# A nanobody against the iron-dependent repressor DNA-binding domain: design review

## The target and the starting pose

The target is the iron dependent repressor DNA binding domain protein from Lactobacillales; repressors of this family are metal-responsive regulators of transcription. Every structure and outcome described here is computed, and nothing has been measured at the bench.

Target sequence: MKGGPTLTPTQEKYLLAIDKLSEDKHLVKNRQIADFLEVKPSSVTEIMDRLVNQNIVQRISYQGVFLTSSGKKQVALLKERRRILSTFLTSYLDISKTKSPEIIDELLQVQSPLFFEKLDCYTAQETIESHIQYGS

The binder is a nanobody of 117 residues, numbered sequentially along the chain.

Starting design: QVQLVESGGGLVQPGGSLRLSCAASRSLSLFDEIGWYRQAPGKERESVASHSKDGRTNYADSVKGRFTISRDNAKNTVYLQMNSLKPEDTAVYYCTTEVYGGAFTSWGQGTQVTVSS

Co-folded model of the target and the binder:
């Protein structure tokens, strides 16, 4: 994706909220998003308008929103990267879970996929070695 | 908004047992991870035990073999069974929930556990 993703940290939180709320329903209403994120409905409308323009979210009038195929890909990437970063920061660097979410949010802004690819390999390799240690 | 209410704390003699409960205001299936932290006087909060959505459990080394985390999805409640309690287990114990690697996190107000002879 030339130009890279342009999602702000706030937009990323909105996508993750829509994804979580979608587990129970096909469409997610702005009120559900506002309640989940504890924000005003007008803030949800503003963010939804931008995400619709970016083809990340699609709106069905009077019924709600859902993630497009592009939006689902973005959510999957965010979830994978957050999991990798959380494991690295808490298990390898011994950074507390009370501080790690802020650091994760900052690190998610790294533009290079290579950083995340190498980190994924590193943390997956350590997990495999641990299981071999117990199960061989 | 998720509310977490801890209960079951109290004063207990060394070697004794307590069971902590944490009632959630939403279905436990919403959370990727549910767990217990504790904070002793003058120290930072530390992880004690966690239970992931896929059934994995993790424990701090200092409580392994003595503490057991479990959950009852029908009651939206998480438990921490604490056996063979020691004075160094004295702390405020907090229930916590996590979604998507800490993107959304909730904490209870805590319940005091005191282990004193």
């Amino acid at each position: 994706m030339k130009g890279g993703p342009t999602l702000t940290p706030t937009q990323e939180k909105y996508l993750l909220a829509i994804d979580k709320l979608s587990e129970d329903k096909h469409l997610v209403k702005n009120r559900q998003i506002a309640d989940f994120l504890e924000v005003k409905p007008s803030s949800v409308t503003e963010i939804m308008d931008r995400l619709v323009n970016q083809n990340i979210v699609q709106r069905i009038s009077y019924q709600g929103v859902f993630l497009t195929s592009s939006g689902k890909k973005q959510v999957a990437l965010l979830k994978e990267r957050r999991r990798i970063l959380s494991t690295f920061l808490t298990s390898y660097l011994d950074i507390s879970k009370t501080k790690s979410p802020e650091i994760i949010d900052e690190l998610l802004q790294v533009q290079s996929p290579l950083f995340f690819e190498k980190l994924d390999c590193y943390t997956a390799q350590e997990t495999i070695e641990s299981h071999i240690q117990y199960g061989s | 908004q998720v509310q977490l209410v801890e209960s079951g704390g109290g004063l207990v003699q060394p070697g004794g047992s307590l069971r902590l409960s944490c009632a959630a205001s939403r279905s436990l299936s919403l959370f990727d991870e549910i767990g217990w932290y504790r904070q002793a006087p003058g120290k930072e909060r530390e992880s004690v035990a966690s239970h992931s959505k896929d059934g994995r459990t993790n424990y701090a080394d200092s409580v392994k073999g003595r503490f057991t985390i479990s959950r009852d999805n029908a009651k939206n409640t998480v438990y921490l069974q604490m056996n063979s309690l020691k004075p160094e287990d004295t702390a405020v114990y907090y229930c916590t929930t996590e979604v998507y690697g800490g993107a959304f996190t909730s904490w209870g107000q805590g319940t005091q556990v005191t282990v004193s002879s």

In the starting model, CDR3 provides most of the contact. Binder Phe104 sits among target Lys13, Leu16, Ala17, Phe36 and Leu37, a largely nonpolar patch on the helices. Beside it, binder Ala103 rests against target Lys13 and Arg82. Binder Tyr100 lies against target Leu16, Lys20 and Lys79 and hydrogen-bonds to Asp19, while its backbone hydrogen-bonds to Arg82. Binder Val99 touches target Lys20.

CDR1 covers the neighbouring edge. The backbone of binder Leu30 hydrogen-bonds to target Lys20, and binder Glu33 forms a salt bridge with target Lys97. Binder Lys53, in CDR2, sits near target Lys20, a pairing of like charges. Framework residues Gln1 and Trp107 touch target Glu38 and Thr98.

## The CDR3 tip and CDR1

Trial 1 is A103L, a CDR3 substitution. It is predicted to be affinity-reducing, so the starting design remains the working design. Alanine at 103 lies against target Lys13 and Arg82; the model cannot place the leucine with confidence. A plausible reason is size: the space that suits a methyl group may not suit a longer side chain.

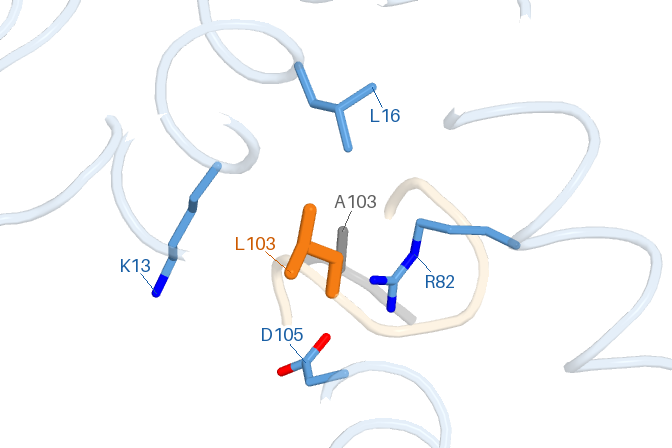
A103L in close-up, with the old side chain in gray, the new one in orange, and target residues Lys13, Leu16, Arg82 and Asp105 in blue. Only one of the repeated predictions is pictured each time, with dashes for its possible hydrogen bonds; the text goes by what most predictions agree on, which may be fewer bonds.

Trial 2 is I34M, in CDR1. Recognition of the target is predicted to be better in this variant, and methionine 34 is carried forward. Neither side chain has a steady contact with the target. The visible change is elsewhere: the backbone of binder Ala103 now hydrogen-bonds to target Lys13. That may contribute, but the contacts do not show how position 34 brings it about.

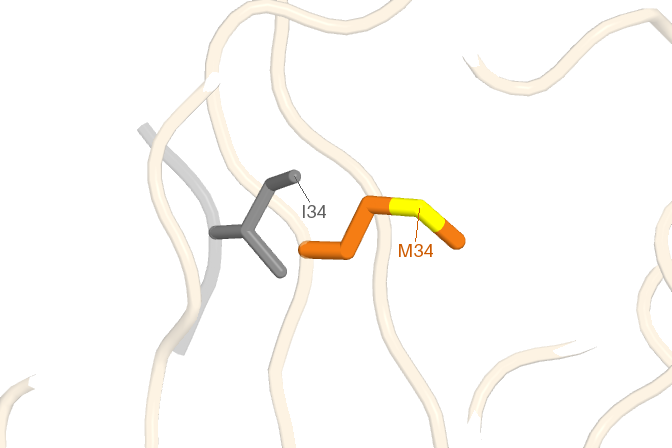
I34M in close-up, where no target residue is close enough to be drawn.

Trial 3 is F104N, in CDR3. The predicted binding is far weaker than that of the working design, which stays unchanged. Phenylalanine fills the patch formed by target Lys13, Leu16, Ala17, Phe36 and Leu37, whereas asparagine has no reliable position in the model. The likely reason is that a small polar side chain cannot replace an aromatic ring against mostly nonpolar neighbours.

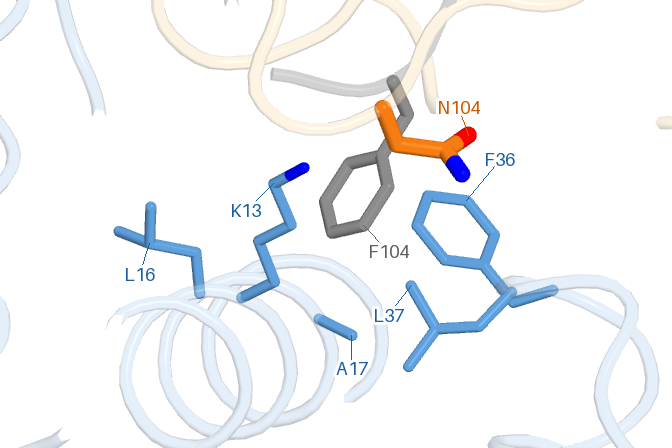
F104N in close-up, with target residues Lys13, Leu16, Ala17, Phe36 and Leu37.

Trial 4 is L30I, in CDR1. Its interface is predicted to be about equal to that of the working design, and leucine stays. Both residues hydrogen-bond to target Lys20 through the backbone and lie against Lys20 and Phe36. Binder Arg26 also gains contact with target Phe36, with no clear predicted benefit. The two side chains are similar in size and equally nonpolar, which probably explains the match.

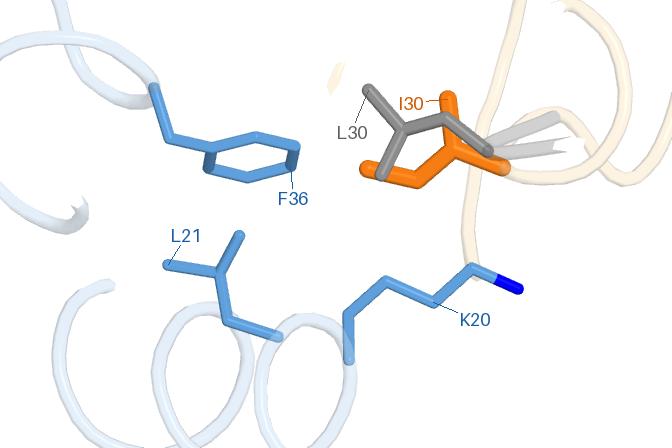
L30I in close-up, with target residues Lys20, Leu21 and Phe36.

Trial 5 is A103D, back at the CDR3 tip. Should the binder carry it, affinity is predicted to fall sharply; alanine is retained. In the working design, Ala103 hydrogen-bonds to target Lys13 through its backbone and rests against Arg82. The aspartate has no dependable placement. Its negative charge might look suited to those basic neighbours, yet the prediction shows no such benefit. As with leucine, the added bulk may be what the site resists.

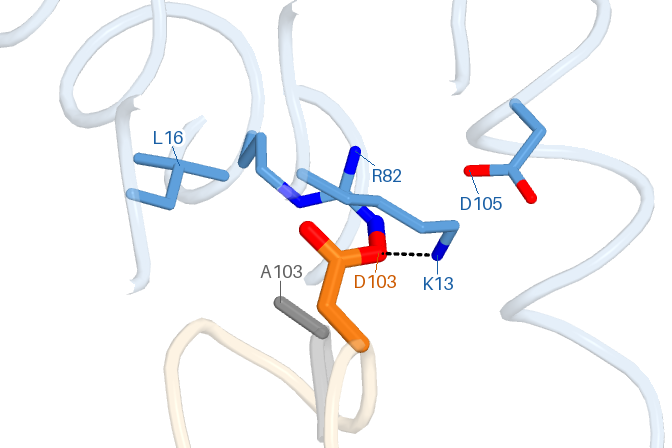
A103D in close-up, with target residues Lys13, Leu16, Arg82 and Asp105.

## The middle of CDR3

Trial 6 is Y100F, a substitution that removes only a hydroxyl group. The variant is predicted to hold the target much more loosely than the working design does, so tyrosine stays. Both rings lie against target Leu16, Lys20 and Lys79, and the backbone hydrogen bond to Arg82 survives. What disappears is the side chain's hydrogen bonding to target Asp19 and to the backbone of Lys20. Losing those polar contacts while the ring keeps its place is the likely cause.

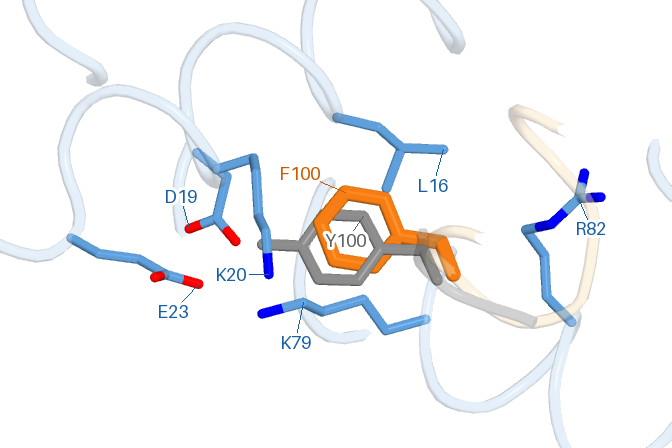
Y100F in close-up, with target residues Leu16, Asp19, Lys20, Glu23, Lys79 and Arg82.

Trial 7 is G102R. It is predicted to be affinity-reducing, and glycine is kept. Glycine 102 only grazes target Arg82 and Pro101, while arginine lies against Lys97 and Pro101. The new contact brings a positive side chain up to a positive lysine, so charge repulsion may offset whatever the extra contact offers.

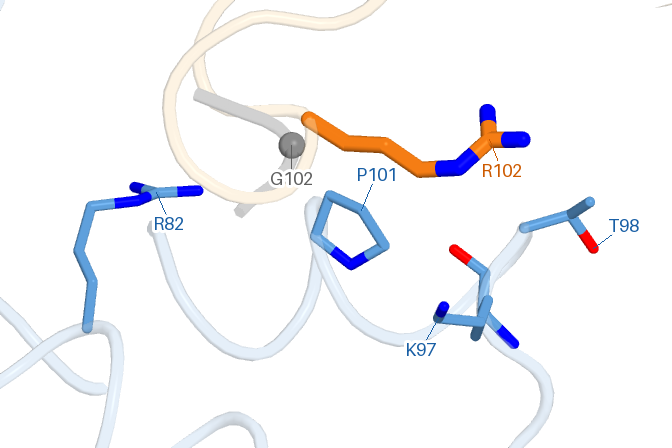
G102R in close-up, with target residues Arg82, Lys97, Thr98 and Pro101.

Trial 8 is G101E, at the adjacent position. Recognition of the target is predicted to be better, and glutamate 101 joins the working design. Glycine has only a slight contact with target Arg82. Glutamate reaches across Arg82, Arg83 and Ser86, hydrogen-bonds to Ser86, and has a backbone hydrogen bond to Arg82. A longer, negatively charged side chain plausibly suits this basic stretch of helix, though this trial alone cannot separate the value of charge from that of reach.

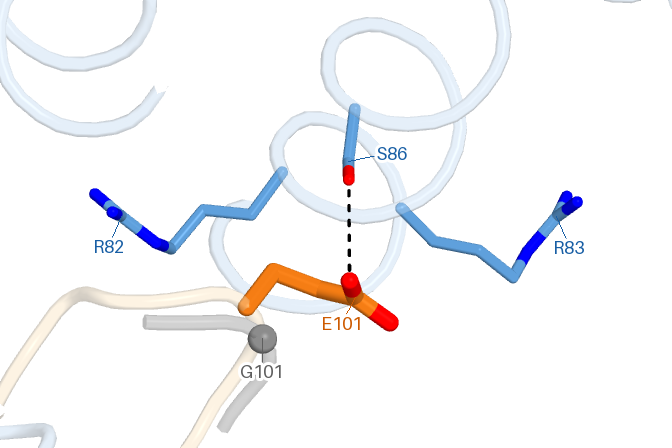
G101E in close-up, with target residues Arg82, Arg83 and Ser86.

## The CDR1 edge and position 101

Trial 9 is R26A, at the start of CDR1. Predicted binding is essentially unchanged relative to the working design, which keeps its arginine. Arg26 makes only marginal contact with target Asp35 and Phe36, and alanine makes no steady contact. So little is lost, presumably, because the arginine was contributing little.

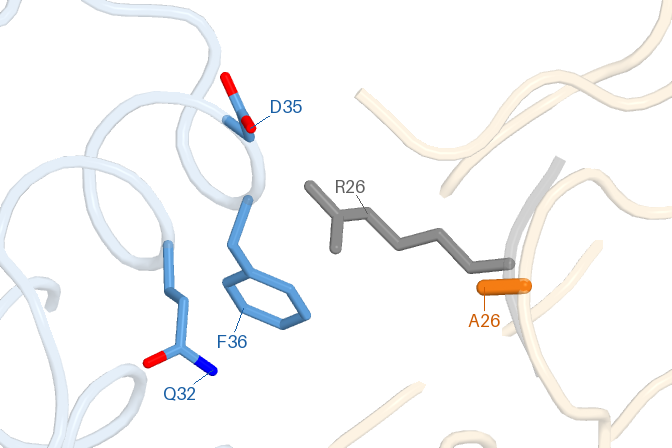
R26A in close-up, with target residues Gln32, Asp35 and Phe36.

Trial 10 is E101M. The predicted interface is about as good as that of the working design, and glutamate remains. Methionine gives up the hydrogen bond to target Ser86 and the negative charge, but it still covers Arg82, Arg83 and Ser86 and keeps the backbone hydrogen bond to Arg82. The inference is that coverage by a side chain of this length matters more here than charge does.

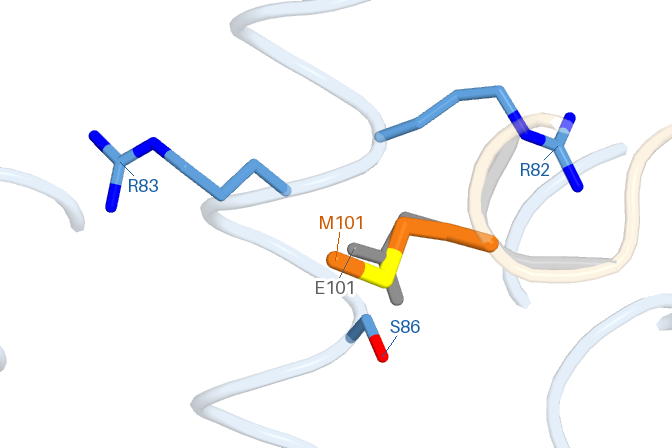
E101M in close-up, with target residues Arg82, Arg83 and Ser86.

Trial 11 is R26Y. With this substitution, the binder's affinity is predicted to rise, and tyrosine 26 is carried forward. Where arginine had only a loose contact, tyrosine hydrogen-bonds to target Asp35 and lies against Phe36. Nearby, the backbone of binder Gln1 gains a hydrogen bond to Asp35, and binder Val2 reaches Phe36. An aromatic ring with a hydroxyl suits a nonpolar residue beside a polar one, although the neighbouring gains may share in the effect.

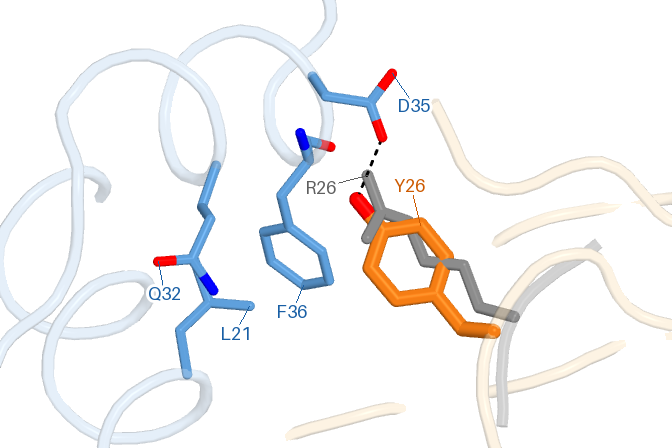
R26Y in close-up, with target residues Leu21, Gln32, Asp35 and Phe36.

## The Phe104 patch and the outer CDR1

Trial 12 is F104R. The variant is predicted to hold the target far more loosely than the working design does, so phenylalanine stays. Arginine forms a salt bridge with target Glu38 and hydrogen-bonds to the backbone of Phe36, but it leaves Lys13, Leu16, Ala17 and Leu37. Binder Val99 gains contact with Phe36, while binder Ala103 loses its backbone hydrogen bond to Lys13. The new polar contacts probably cannot repay the abandoned nonpolar patch.

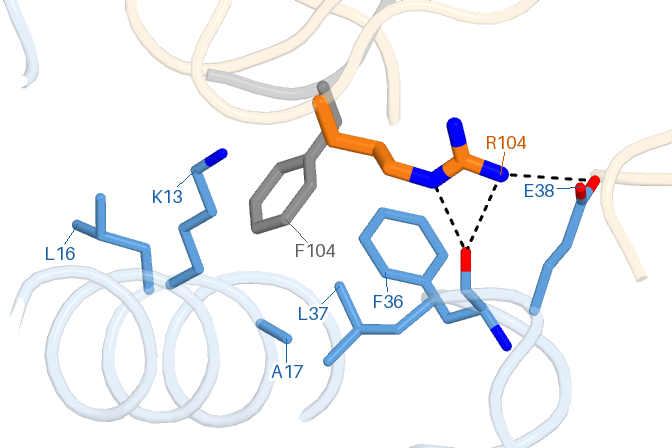
F104R in close-up, with target residues Lys13, Leu16, Ala17, Phe36, Leu37 and Glu38.

Trial 13 is F104W. It is predicted to be affinity-reducing, and the working design does not change. Tryptophan touches the same target residues as phenylalanine: Lys13, Leu16, Ala17, Phe36 and Leu37. The hydrogen bonds from binder Gln1 and Tyr26 to target Asp35, however, are gone. The larger ring system may fit only at the expense of the neighbouring contacts.

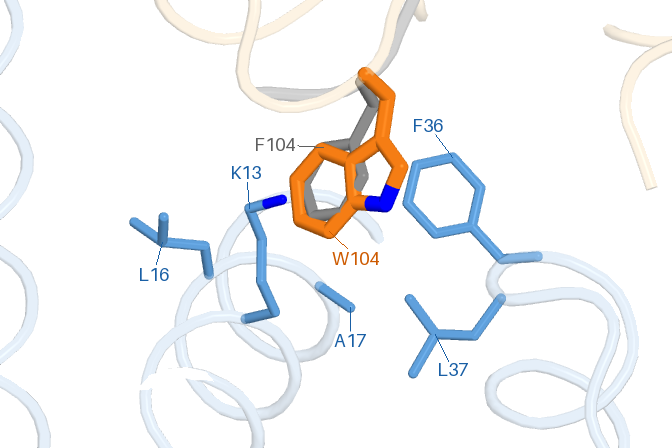
F104W in close-up, with target residues Lys13, Leu16, Ala17, Phe36 and Leu37.

Trial 14 is E33W, in CDR1. Recognition of the target is predicted to remain intact, with no clear gain, and glutamate stays. In the working design, Glu33 has only a faint contact with target Lys97, less than the salt bridge of the starting model; tryptophan has no steady contact. The opposite charges seem to count for little at this range.

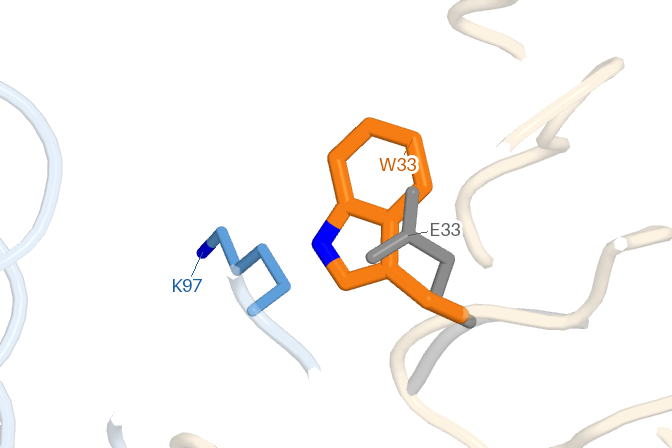
E33W in close-up, with target residue Lys97.

Trial 15 is F104Y. Predicted binding is weaker than that of the working design, which again keeps phenylalanine. Tyrosine maintains every contact of the original ring, and its side chain adds hydrogen bonds to the backbone of target Lys13 and Ala17. The contacts alone would not suggest a loss. One possibility is that placing a polar hydroxyl in a mostly nonpolar patch costs more than those bonds return.

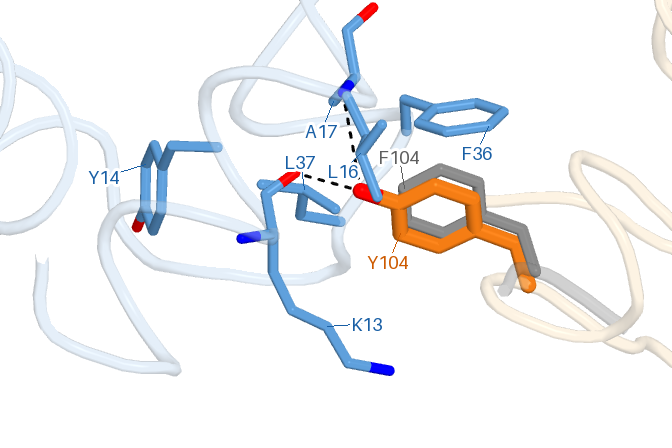
F104Y in close-up, with target residues Lys13, Tyr14, Leu16, Ala17, Phe36 and Leu37.

Trial 16 is E101G. Its interface is predicted to be worse than that of the working design, and glutamate is kept. Glycine preserves the backbone hydrogen bond to target Arg82 but loses the coverage of Arg82, Arg83 and Ser86, along with the hydrogen bond to Ser86. The backbone contact alone is apparently not enough.

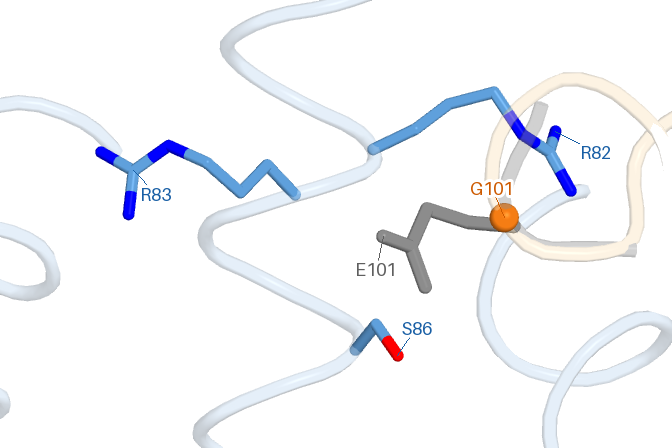
E101G in close-up, with target residues Arg82, Arg83 and Ser86.

Trial 17 is S29D, in CDR1. Should the binder carry it, affinity is predicted to hold steady, and serine stays. Both side chains only skim target Glu23. Aspartate brings a like charge near that residue, but the contact is probably too slight for this to matter much.

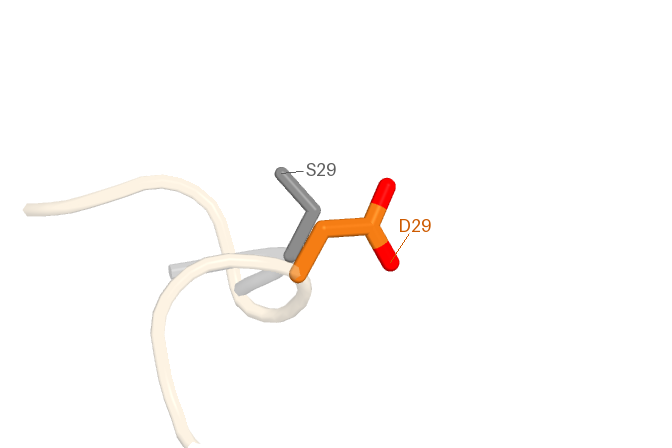
S29D in close-up, where no target residue is close enough to be drawn.

## The assembled interface

The best design overall carries I34M, G101E and R26Y, and its predicted binding is far better than that of the starting design.

Final design: QVQLVESGGGLVQPGGSLRLSCAASYSLSLFDEMGWYRQAPGKERESVASHSKDGRTNYADSVKGRFTISRDNAKNTVYLQMNSLKPEDTAVYYCTTEVYEGAFTSWGQGTQVTVSS

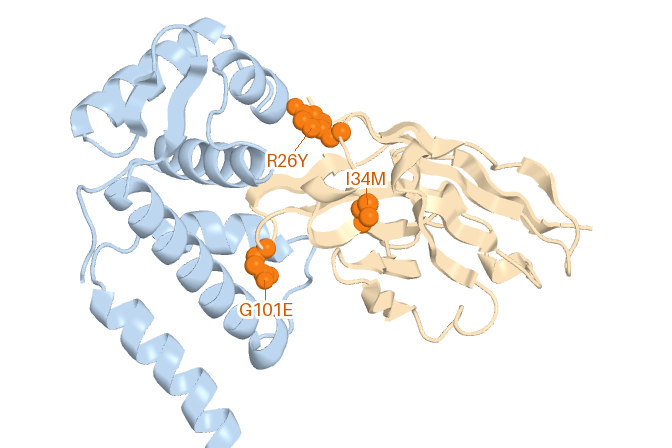
The whole final complex, with the target in pale blue, the binder in pale orange, and the side chains that differ from the start shown as orange spheres.

## What this target wants from a binder

The predictions favor a CDR3 built around Phe104. Target Lys13, Leu16, Ala17, Phe36 and Leu37 call for an aromatic, nonpolar side chain of about phenylalanine's size. Tryptophan and tyrosine are predicted to be weaker there, and asparagine and arginine much weaker. Next to it, position 103 favors alanine; both larger replacements lose ground, whether nonpolar or acidic.

Position 100 needs tyrosine's hydroxyl as well as its ring, given the predicted cost of losing the polar contacts with target Asp19 and the Lys20 backbone. Position 101 needs a side chain that spans target Arg82, Arg83 and Ser86. Glutamate and methionine are predicted to serve about equally, while glycine falls short. At 102, glycine is preferred over arginine, and adding positive charge near target Lys97 is best avoided.

At the CDR1 edge, tyrosine 26 is favored for reaching target Asp35 and Phe36, with the caveat that binder Gln1 and Val2 shift in the same model. Position 30 accepts leucine or isoleucine beside target Lys20 and Phe36. Positions 29 and 33 appear tolerant of the changes modelled. Methionine 34 is favored too, but for reasons the contacts leave open.

The broader lesson is to protect the nonpolar patch first, then add side chains that extend contact around it. A new salt bridge or hydrogen bond is not expected to help if it displaces Phe104 or puts a polar group in its place.